A minibinder against GDP-mannose mannosyl hydrolase, mutant by mutant

We start with a 73-residue minibinder that lays two helices against GDP-mannose mannosyl hydrolase from Nitrososphaerota, covering a loop and a neighbouring helical stretch near the end of the target's chain. Every structure and binding outcome here is computed, and none is measured.

Here is the target: MIKFVSEKDFEISKRSFPMSCVDLIVLNPQSEFLLVKRAISPYKNKWCLPGGIIHFGEKLEAAVKRISNNELGINTKIIEEIGFFEKVYPGRHDITHCFLVSTKNTNIKLDFQASDAKFFSQIPSQIGSFYIPMLQKAIFLDK

And here is the starting design: GKEEELARLKAERLRLMKEQVILVGAVHELAEYMAENGDTSEASKSKLASLKEAYAKISAEFSEVTAQIKALQ

Predicted complex (target, then binder):
Amino acid sequence: MIKFVSEKDFEISKRSFPMSCVDLIVLNPQSEFLLVKRAISPYKNKWCLPGGIIHFGEKLEAAVKRISNNELGINTKIIEEIGFFEKVYPGRHDITHCFLVSTKNTNIKLDFQASDAKFFSQIPSQIGSFYIPMLQKAIFLDK
Amino acid sequence: GKEEELARLKAERLRLMKEQVILVGAVHELAEYMAENGDTSEASKSKLASLKEAYAKISAEFSEVTAQIKALQ
């Protein structure tokens, strides 16, 4: 059973346990990658990979589909799992599974968590630093 | 021919992309190190500026090669 927690319970969990996440490298047909400009912390006003928390009982592929649909308004197809990455912030510990995915639909529809979305051919200087090694691994492993 | 030139340009673009991602990582790593440690030395500031300049140059070369590829397609 997939569980969605209250904001209060999420804040307690965030301080108590590592958060399991997914992050998506979304490629358009031109092999450009999608970044979103975050409107909320962490990395407010920085370019970031779209991603989110894995809910209790939610399998990885379901989380990828949910984030694609709910946060980006698109359907995606998983190409490859890039790997897992972790970072400890003040008051937060994230462990994320990064997936390389493709989309035919590039009409992005954002929710309140992001103020902009753009497909990039290069990593912009205003990138959230946590996402750099994910993109590096995808580029260096890509044939 | 045109096919050979496209292959050359695509290889150059991949090389530039790999260099660009290394430089963006180096810029961010140094900037974060300086902020966390209160490092305001002129040596570190000069290194950071040099990395940013190299990053900008590689990014511009990538954009130019990308435009050349588009022009041949």

The binder's first helix supplies most of the interface. Its Met17, Lys18, Val21, Ile22 and Val24 cover a largely hydrophobic patch formed by the target's Ile123, Gln136, Ile139 and Phe140. Binder Gln20 and His28 hydrogen-bond to the backbone of the target loop, and binder Glu32 to target Ser129. From the second helix, Tyr55 also holds the loop's backbone, while Ser59, Phe62 and Ser63 gather around target Gln122. Each mutant is made from, and compared with, the best design so far, which we call the parent.

The first mutant is E32R/F62K, and its predicted binding is much weaker. In the parent, binder Glu32 hydrogen-bonds to target Ser129, and Phe62 rests against target Ser121 and Gln122. Both become long, positively charged side chains, which may suit neither role. The mutant cannot be placed reliably on the target, so its contacts are unknown, and either mutation could be responsible.

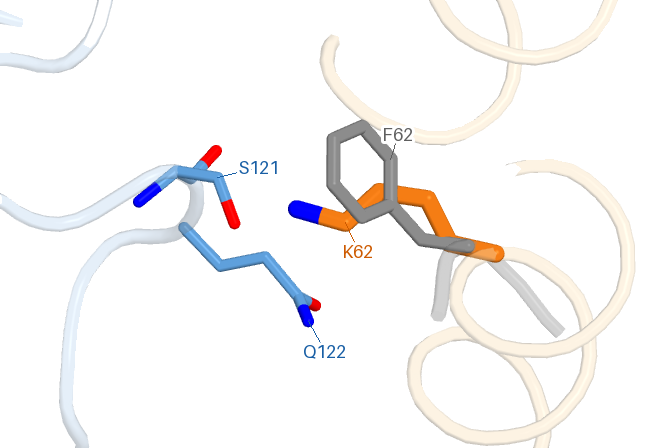
F62K beside target Ser121 and Gln122, with the mutant laid onto the parent's pose, the old side chain in gray, the new one in orange and the target's residues in blue. The close-ups each come from a single predicted structure, whose polar contacts are dashed; the discussion ignores those that don't recur across predictions.

Q20Y is predicted to diminish binding sharply. The parent's glutamine hydrogen-bonds to the backbone of target Ile123, while the mutant has no dependable placement. Tyrosine can form hydrogen bonds too, but its hydroxyl sits beyond a rigid ring and probably cannot take the amide's place.

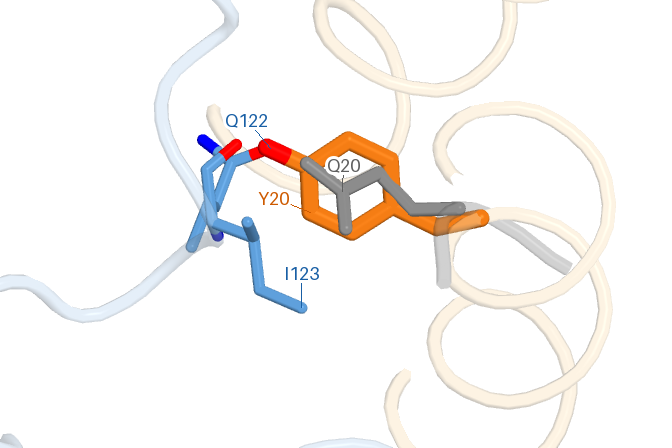
Q20Y, laid onto the parent's pose, with target Gln122 and Ile123.

With M17T/V24Y/G25W, the modelled interaction gets far weaker. In the parent, Met17 lies against target Ile139, Val24 meets target Ile123, and Gly25 just grazes target Ile132 and Gln136. Two large rings where the helix runs so close could force the proteins apart, and threonine lacks methionine's reach. That is inference, since the mutant's position is uncertain.

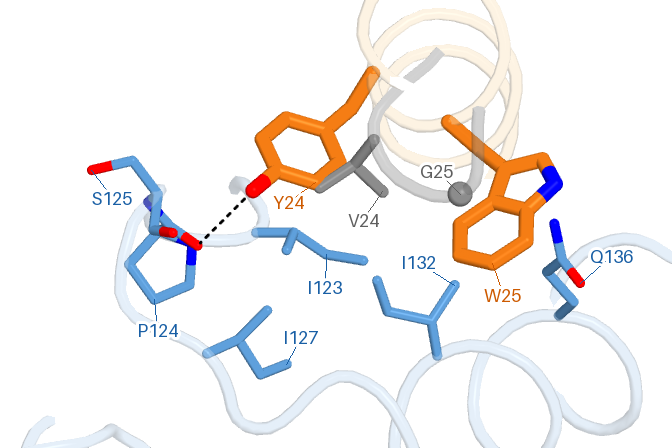
V24Y and G25W among target Ile123, Pro124, Ser125, Ile127, Ile132 and Gln136.

Next comes V21Q/H28T, where predicted binding is weaker. The parent's Val21 nestles against target Ile123 and Gln136. Its His28 both hydrogen-bonds to the backbone of target Ser125 and leans on target Ile127, Ser129 and Ile132. We have no trustworthy arrangement for the mutant, but glutamine brings polarity to a greasy spot, and threonine is probably too short to do both of histidine's jobs.

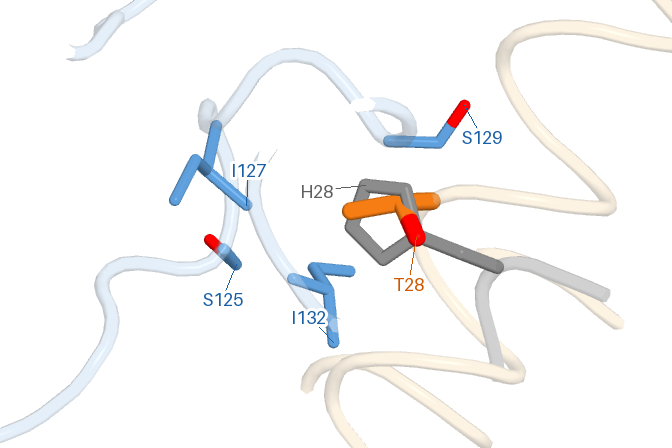
H28T with target Ser125, Ile127, Ser129 and Ile132.

For K18G/V21N/S63R, predicted binding is far weaker. These mutations remove the lysine that lies along target Phe140, make position 21 polar, and replace a serine that hydrogen-bonds to target Gln122. Glycine also tends to destabilize a helix. Any of these could matter, and the prediction settles on no convincing complex that would help us choose.

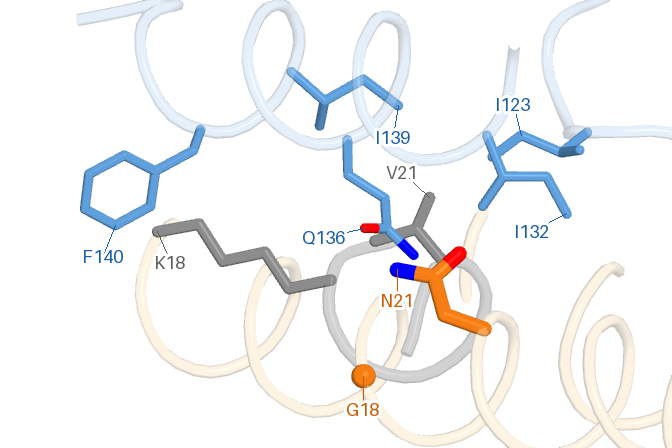
V21N and K18G facing target Ile123, Ile132, Gln136, Ile139 and Phe140.

Now take G25T/H28I/E32N, which is predicted to diminish binding greatly. Threonine adds bulk near target Ile132, isoleucine's side chain cannot make histidine's hydrogen bond to target Ser125, and asparagine may fall short of target Ser129. Lost hydrogen bonds are a plausible cause, though the new contacts are unresolved and the three effects are entangled.

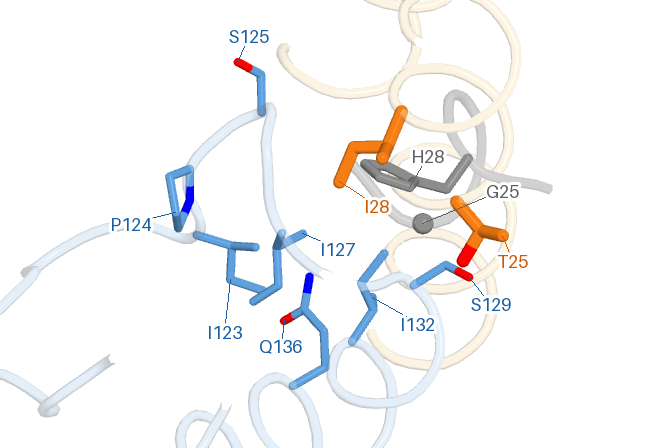
H28I and G25T with nearby target residues, including Ser125, Ile127, Ser129, Ile132 and Gln136.

With Q20N/A71E, the modelled interaction gets stronger. Asn20 keeps the hydrogen bond to the backbone of target Ile123 and also fits against target Gln122, while binder Val21 gains contact with target Ile139. On the second helix, Ser63 and the backbone of Ser59 lose their hydrogen bonds to target Gln122. The shorter amide may let the first helix sit more snugly. Position 71 has no lasting contact with the target before or after, but its mutation is not tested separately. Both mutations go forward in the new parent.

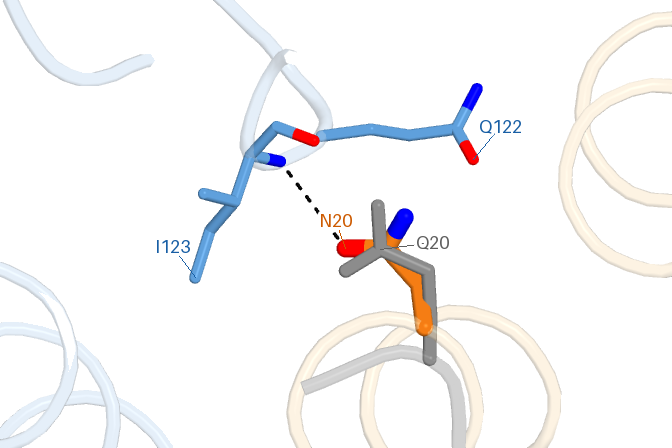
Q20N next to target Gln122 and Ile123.

From that parent comes N20Y/Y55V/S59L, and predicted binding is much weaker. All three original side chains hydrogen-bond to the target loop: Asn20 to the backbone of Ile123, Tyr55 to the backbone of Ile123 and Ser125, and Ser59 to Gln122. Valine and leucine have no polar group to offer in exchange. The mutant finds no clear seat, perhaps because its hold on the loop is gone.

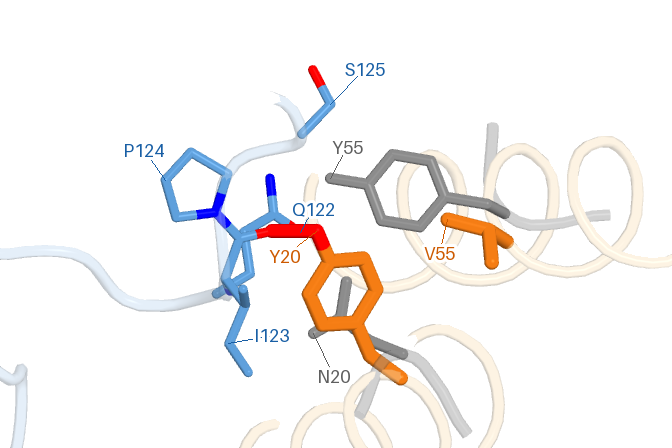
N20Y and Y55V along target Gln122, Ile123, Pro124 and Ser125.

The single mutation N20L also makes the modelled interaction far weaker. Leucine is close to asparagine in size and shape, but its side chain cannot hydrogen-bond to the backbone of target Ile123. Even without a reliable structure, this suggests that position 20 needs its amide: glutamine and asparagine both serve, whereas leucine and tyrosine do not.

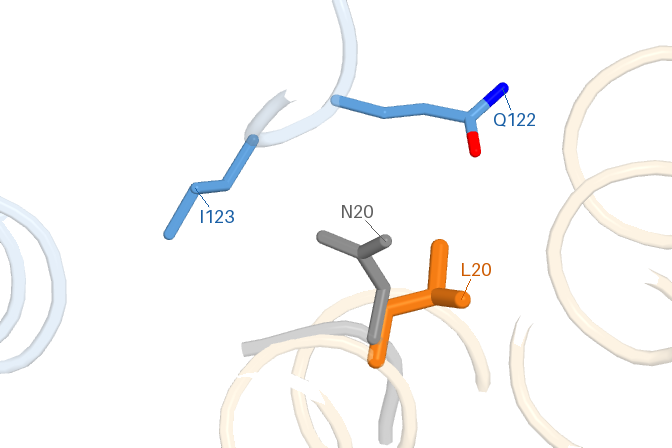
N20L beside target Gln122 and Ile123.

V21R is predicted to diminish binding severely. In the parent, this valine is tucked among target Ile123, Gln136 and Ile139, with its backbone hydrogen-bonded to that glutamine. Where the arginine goes is uncertain, but a long, charged side chain probably fits poorly in such a hydrophobic place. The earlier mutants with glutamine or asparagine here point the same way, although they carry other mutations.

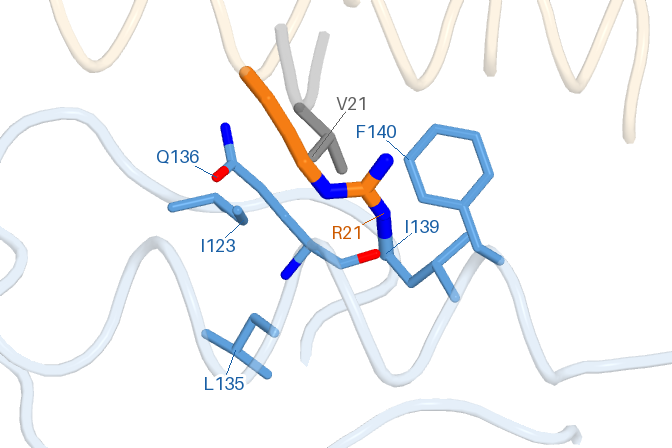
V21R with target Ile123, Leu135, Gln136, Ile139 and Phe140.

On its own, G25T is predicted to boost binding. The contacts do not really explain why. Threonine only brushes target Ile132, and although binder Met17 gains contact with target Gln122, binder Val21 loses target Ile123 and Ile139 along with its backbone hydrogen bond. The result does suggest that the trouble with G25T/H28I/E32N lies in the other two mutations. This mutant becomes the parent.

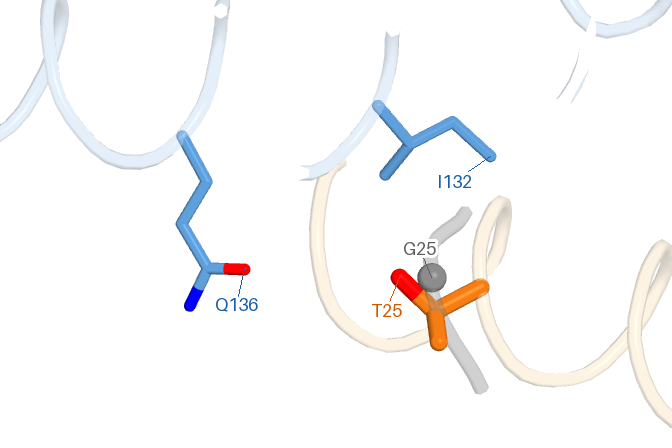
G25T near target Ile132 and Gln136.

For E19V/T66V, predicted binding is weaker. Neither position 19, on the first helix, nor position 66, on the second, touches the target consistently before or after. Elsewhere, binder Asn20 gains a hydrogen bond to target Gln122, and Met17 loses contact with that residue. These shifts give no clear explanation, though valine generally suits a helix less well than glutamate does.

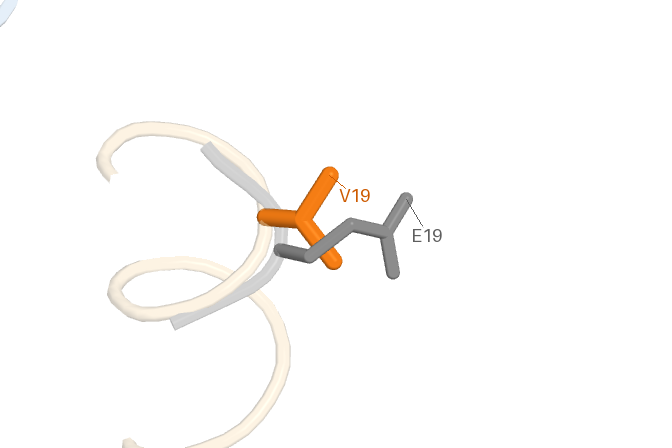
E19V, with no target residue close enough to be drawn.

F62L leaves predicted binding about the same. Leucine still meets target Gln122 but gives up the ring's contact with target Ser121. Binder His28 and Ser63 gain hydrogen bonds to target Ser129 and Gln122 respectively, while Met17 parts from target Gln122. An aromatic ring therefore seems dispensable here. The parent stays as it is.

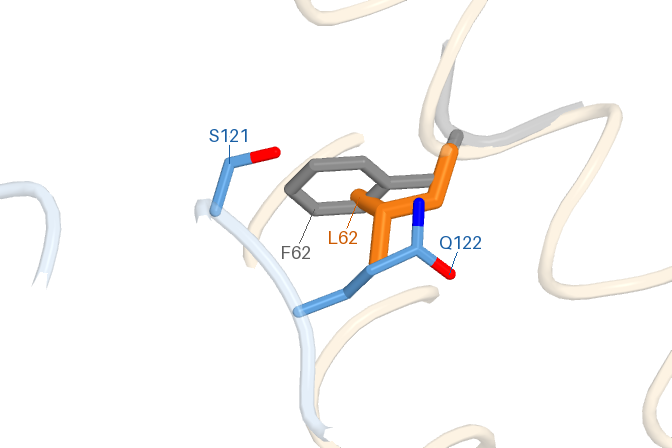
F62L against target Ser121 and Gln122.

With T25G/F62L/T66V, the modelled interaction gets much stronger. Position 25 returns to glycine and still only skims target Ile132. Leu62 keeps to target Gln122, and Val66 now rests on target Ser121, which the phenylalanine used to touch. On the first helix, Val21 regains target Ile123 and Ile139 and Ile22 picks up target Phe140, while Met17 loses target Gln122.

Notice that F62L alone is neutral, and that Val66 makes no steady contact in E19V/T66V, where Phe62 remains. Perhaps the smaller leucine lets valine reach the loop while glycine lets the first helix settle closer. The credit belongs to the combination, and all three mutations are carried forward.

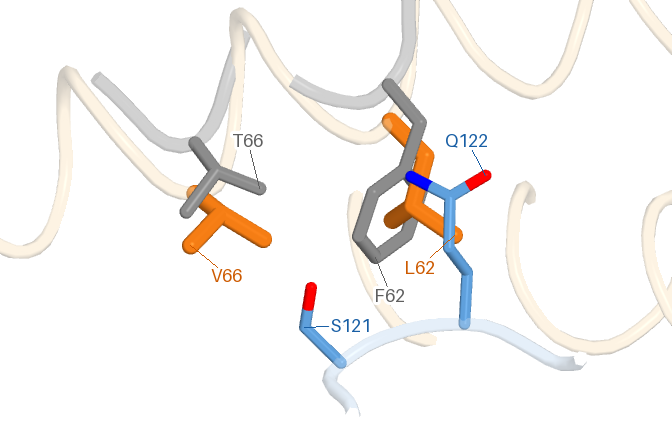
F62L and T66V with target Ser121 and Gln122.

In R13L/H28S, predicted binding is far weaker. The parent's Arg13 makes only glancing contact with target Gln30 and Ser31. Its His28, by contrast, hydrogen-bonds to target Ser129 and the backbone of Ser125, with its ring against target Ile127 and Ile132. The mutant cannot be positioned with confidence, but losing the histidine is the likelier cause, since serine is too small to span those partners.

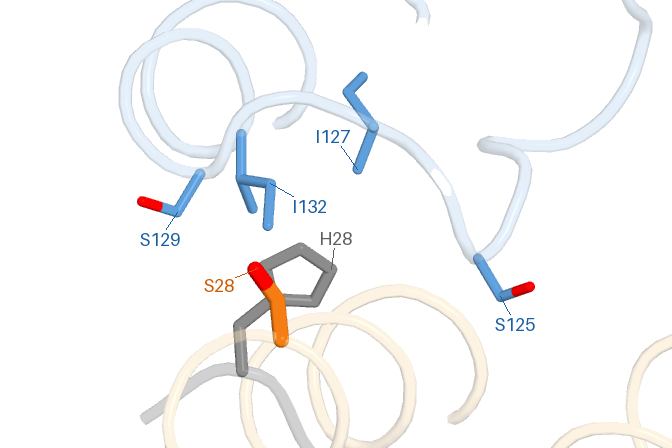
H28S among target Ser125, Ile127, Ser129 and Ile132.

M17Y/L62S is predicted to diminish binding greatly. Where Met17 touches target Ile139, Tyr17 also reaches target Phe33, Gln122 and Ile123 and hydrogen-bonds to the backbone of target Leu135. Ser62 keeps leucine's contact with target Gln122 and adds a hydrogen bond. But binder Lys18 loses target Phe140, and Val21 loses target Ile123 and Ile139. The tyrosine may wedge its neighbours off the hydrophobic patch, or the leucine's nonpolar bulk may be missed. Extra contacts at a mutated residue need not improve the interface as a whole.

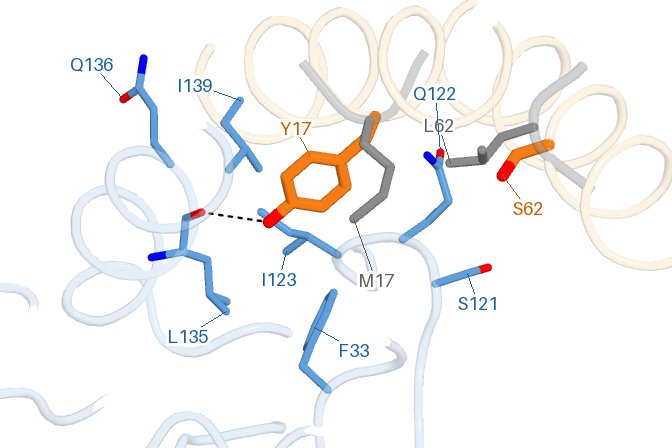
M17Y and L62S with target Phe33, Ser121, Gln122, Ile123, Leu135, Gln136 and Ile139.

The best design overall is therefore the one produced by T25G/F62L/T66V. It differs from the start by Q20N/F62L/T66V/A71E, its predicted binding is much stronger, and its interface is modelled with confidence.

Its sequence is: GKEEELARLKAERLRLMKENVILVGAVHELAEYMAENGDTSEASKSKLASLKEAYAKISAELSEVVAQIKELQ

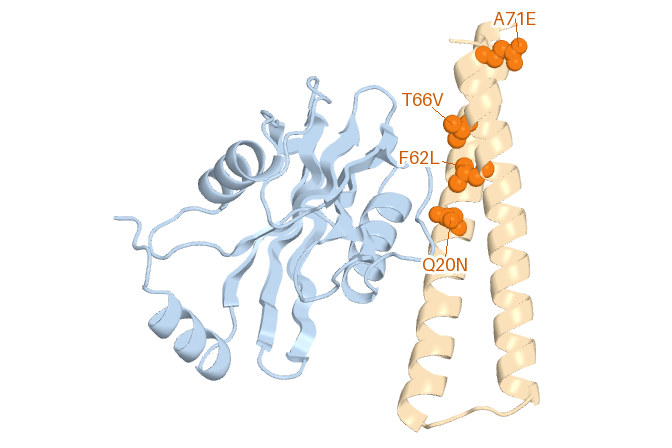
The whole final complex, with the target in pale blue, the binder in pale orange and the side chains that differ from the start as orange spheres.

So what does this target want from a binder? Along the target loop, the predictions favor well-placed hydrogen bonds to the backbone, from an amide at binder position 20, histidine at 28 and tyrosine at 55. The evidence is most direct at position 20, since the other two are only ever replaced alongside further mutations. In support, binder Ser59 and Ser63 bond to target Gln122, and binder Glu32 to target Ser129.

Over the hydrophobic patch, the predictions favor the binder's flexible Met17, its compact Val21, Ile22 and Val24, and the long chain of Lys18, with a small residue at 25. Near target Ser121 and Gln122, they favor Leu62 and Val66, in combination with Gly25. At the edges, binder Leu14 meets target Asp142, and binder Lys70 forms a salt bridge with the target's own Glu32. The predictions argue against giving up the amide at 20 or putting charge at 21 and, more tentatively, against neutral polar residues at 21, replacing His28 or Tyr55, and crowding positions 17, 24 and 25 with large rings.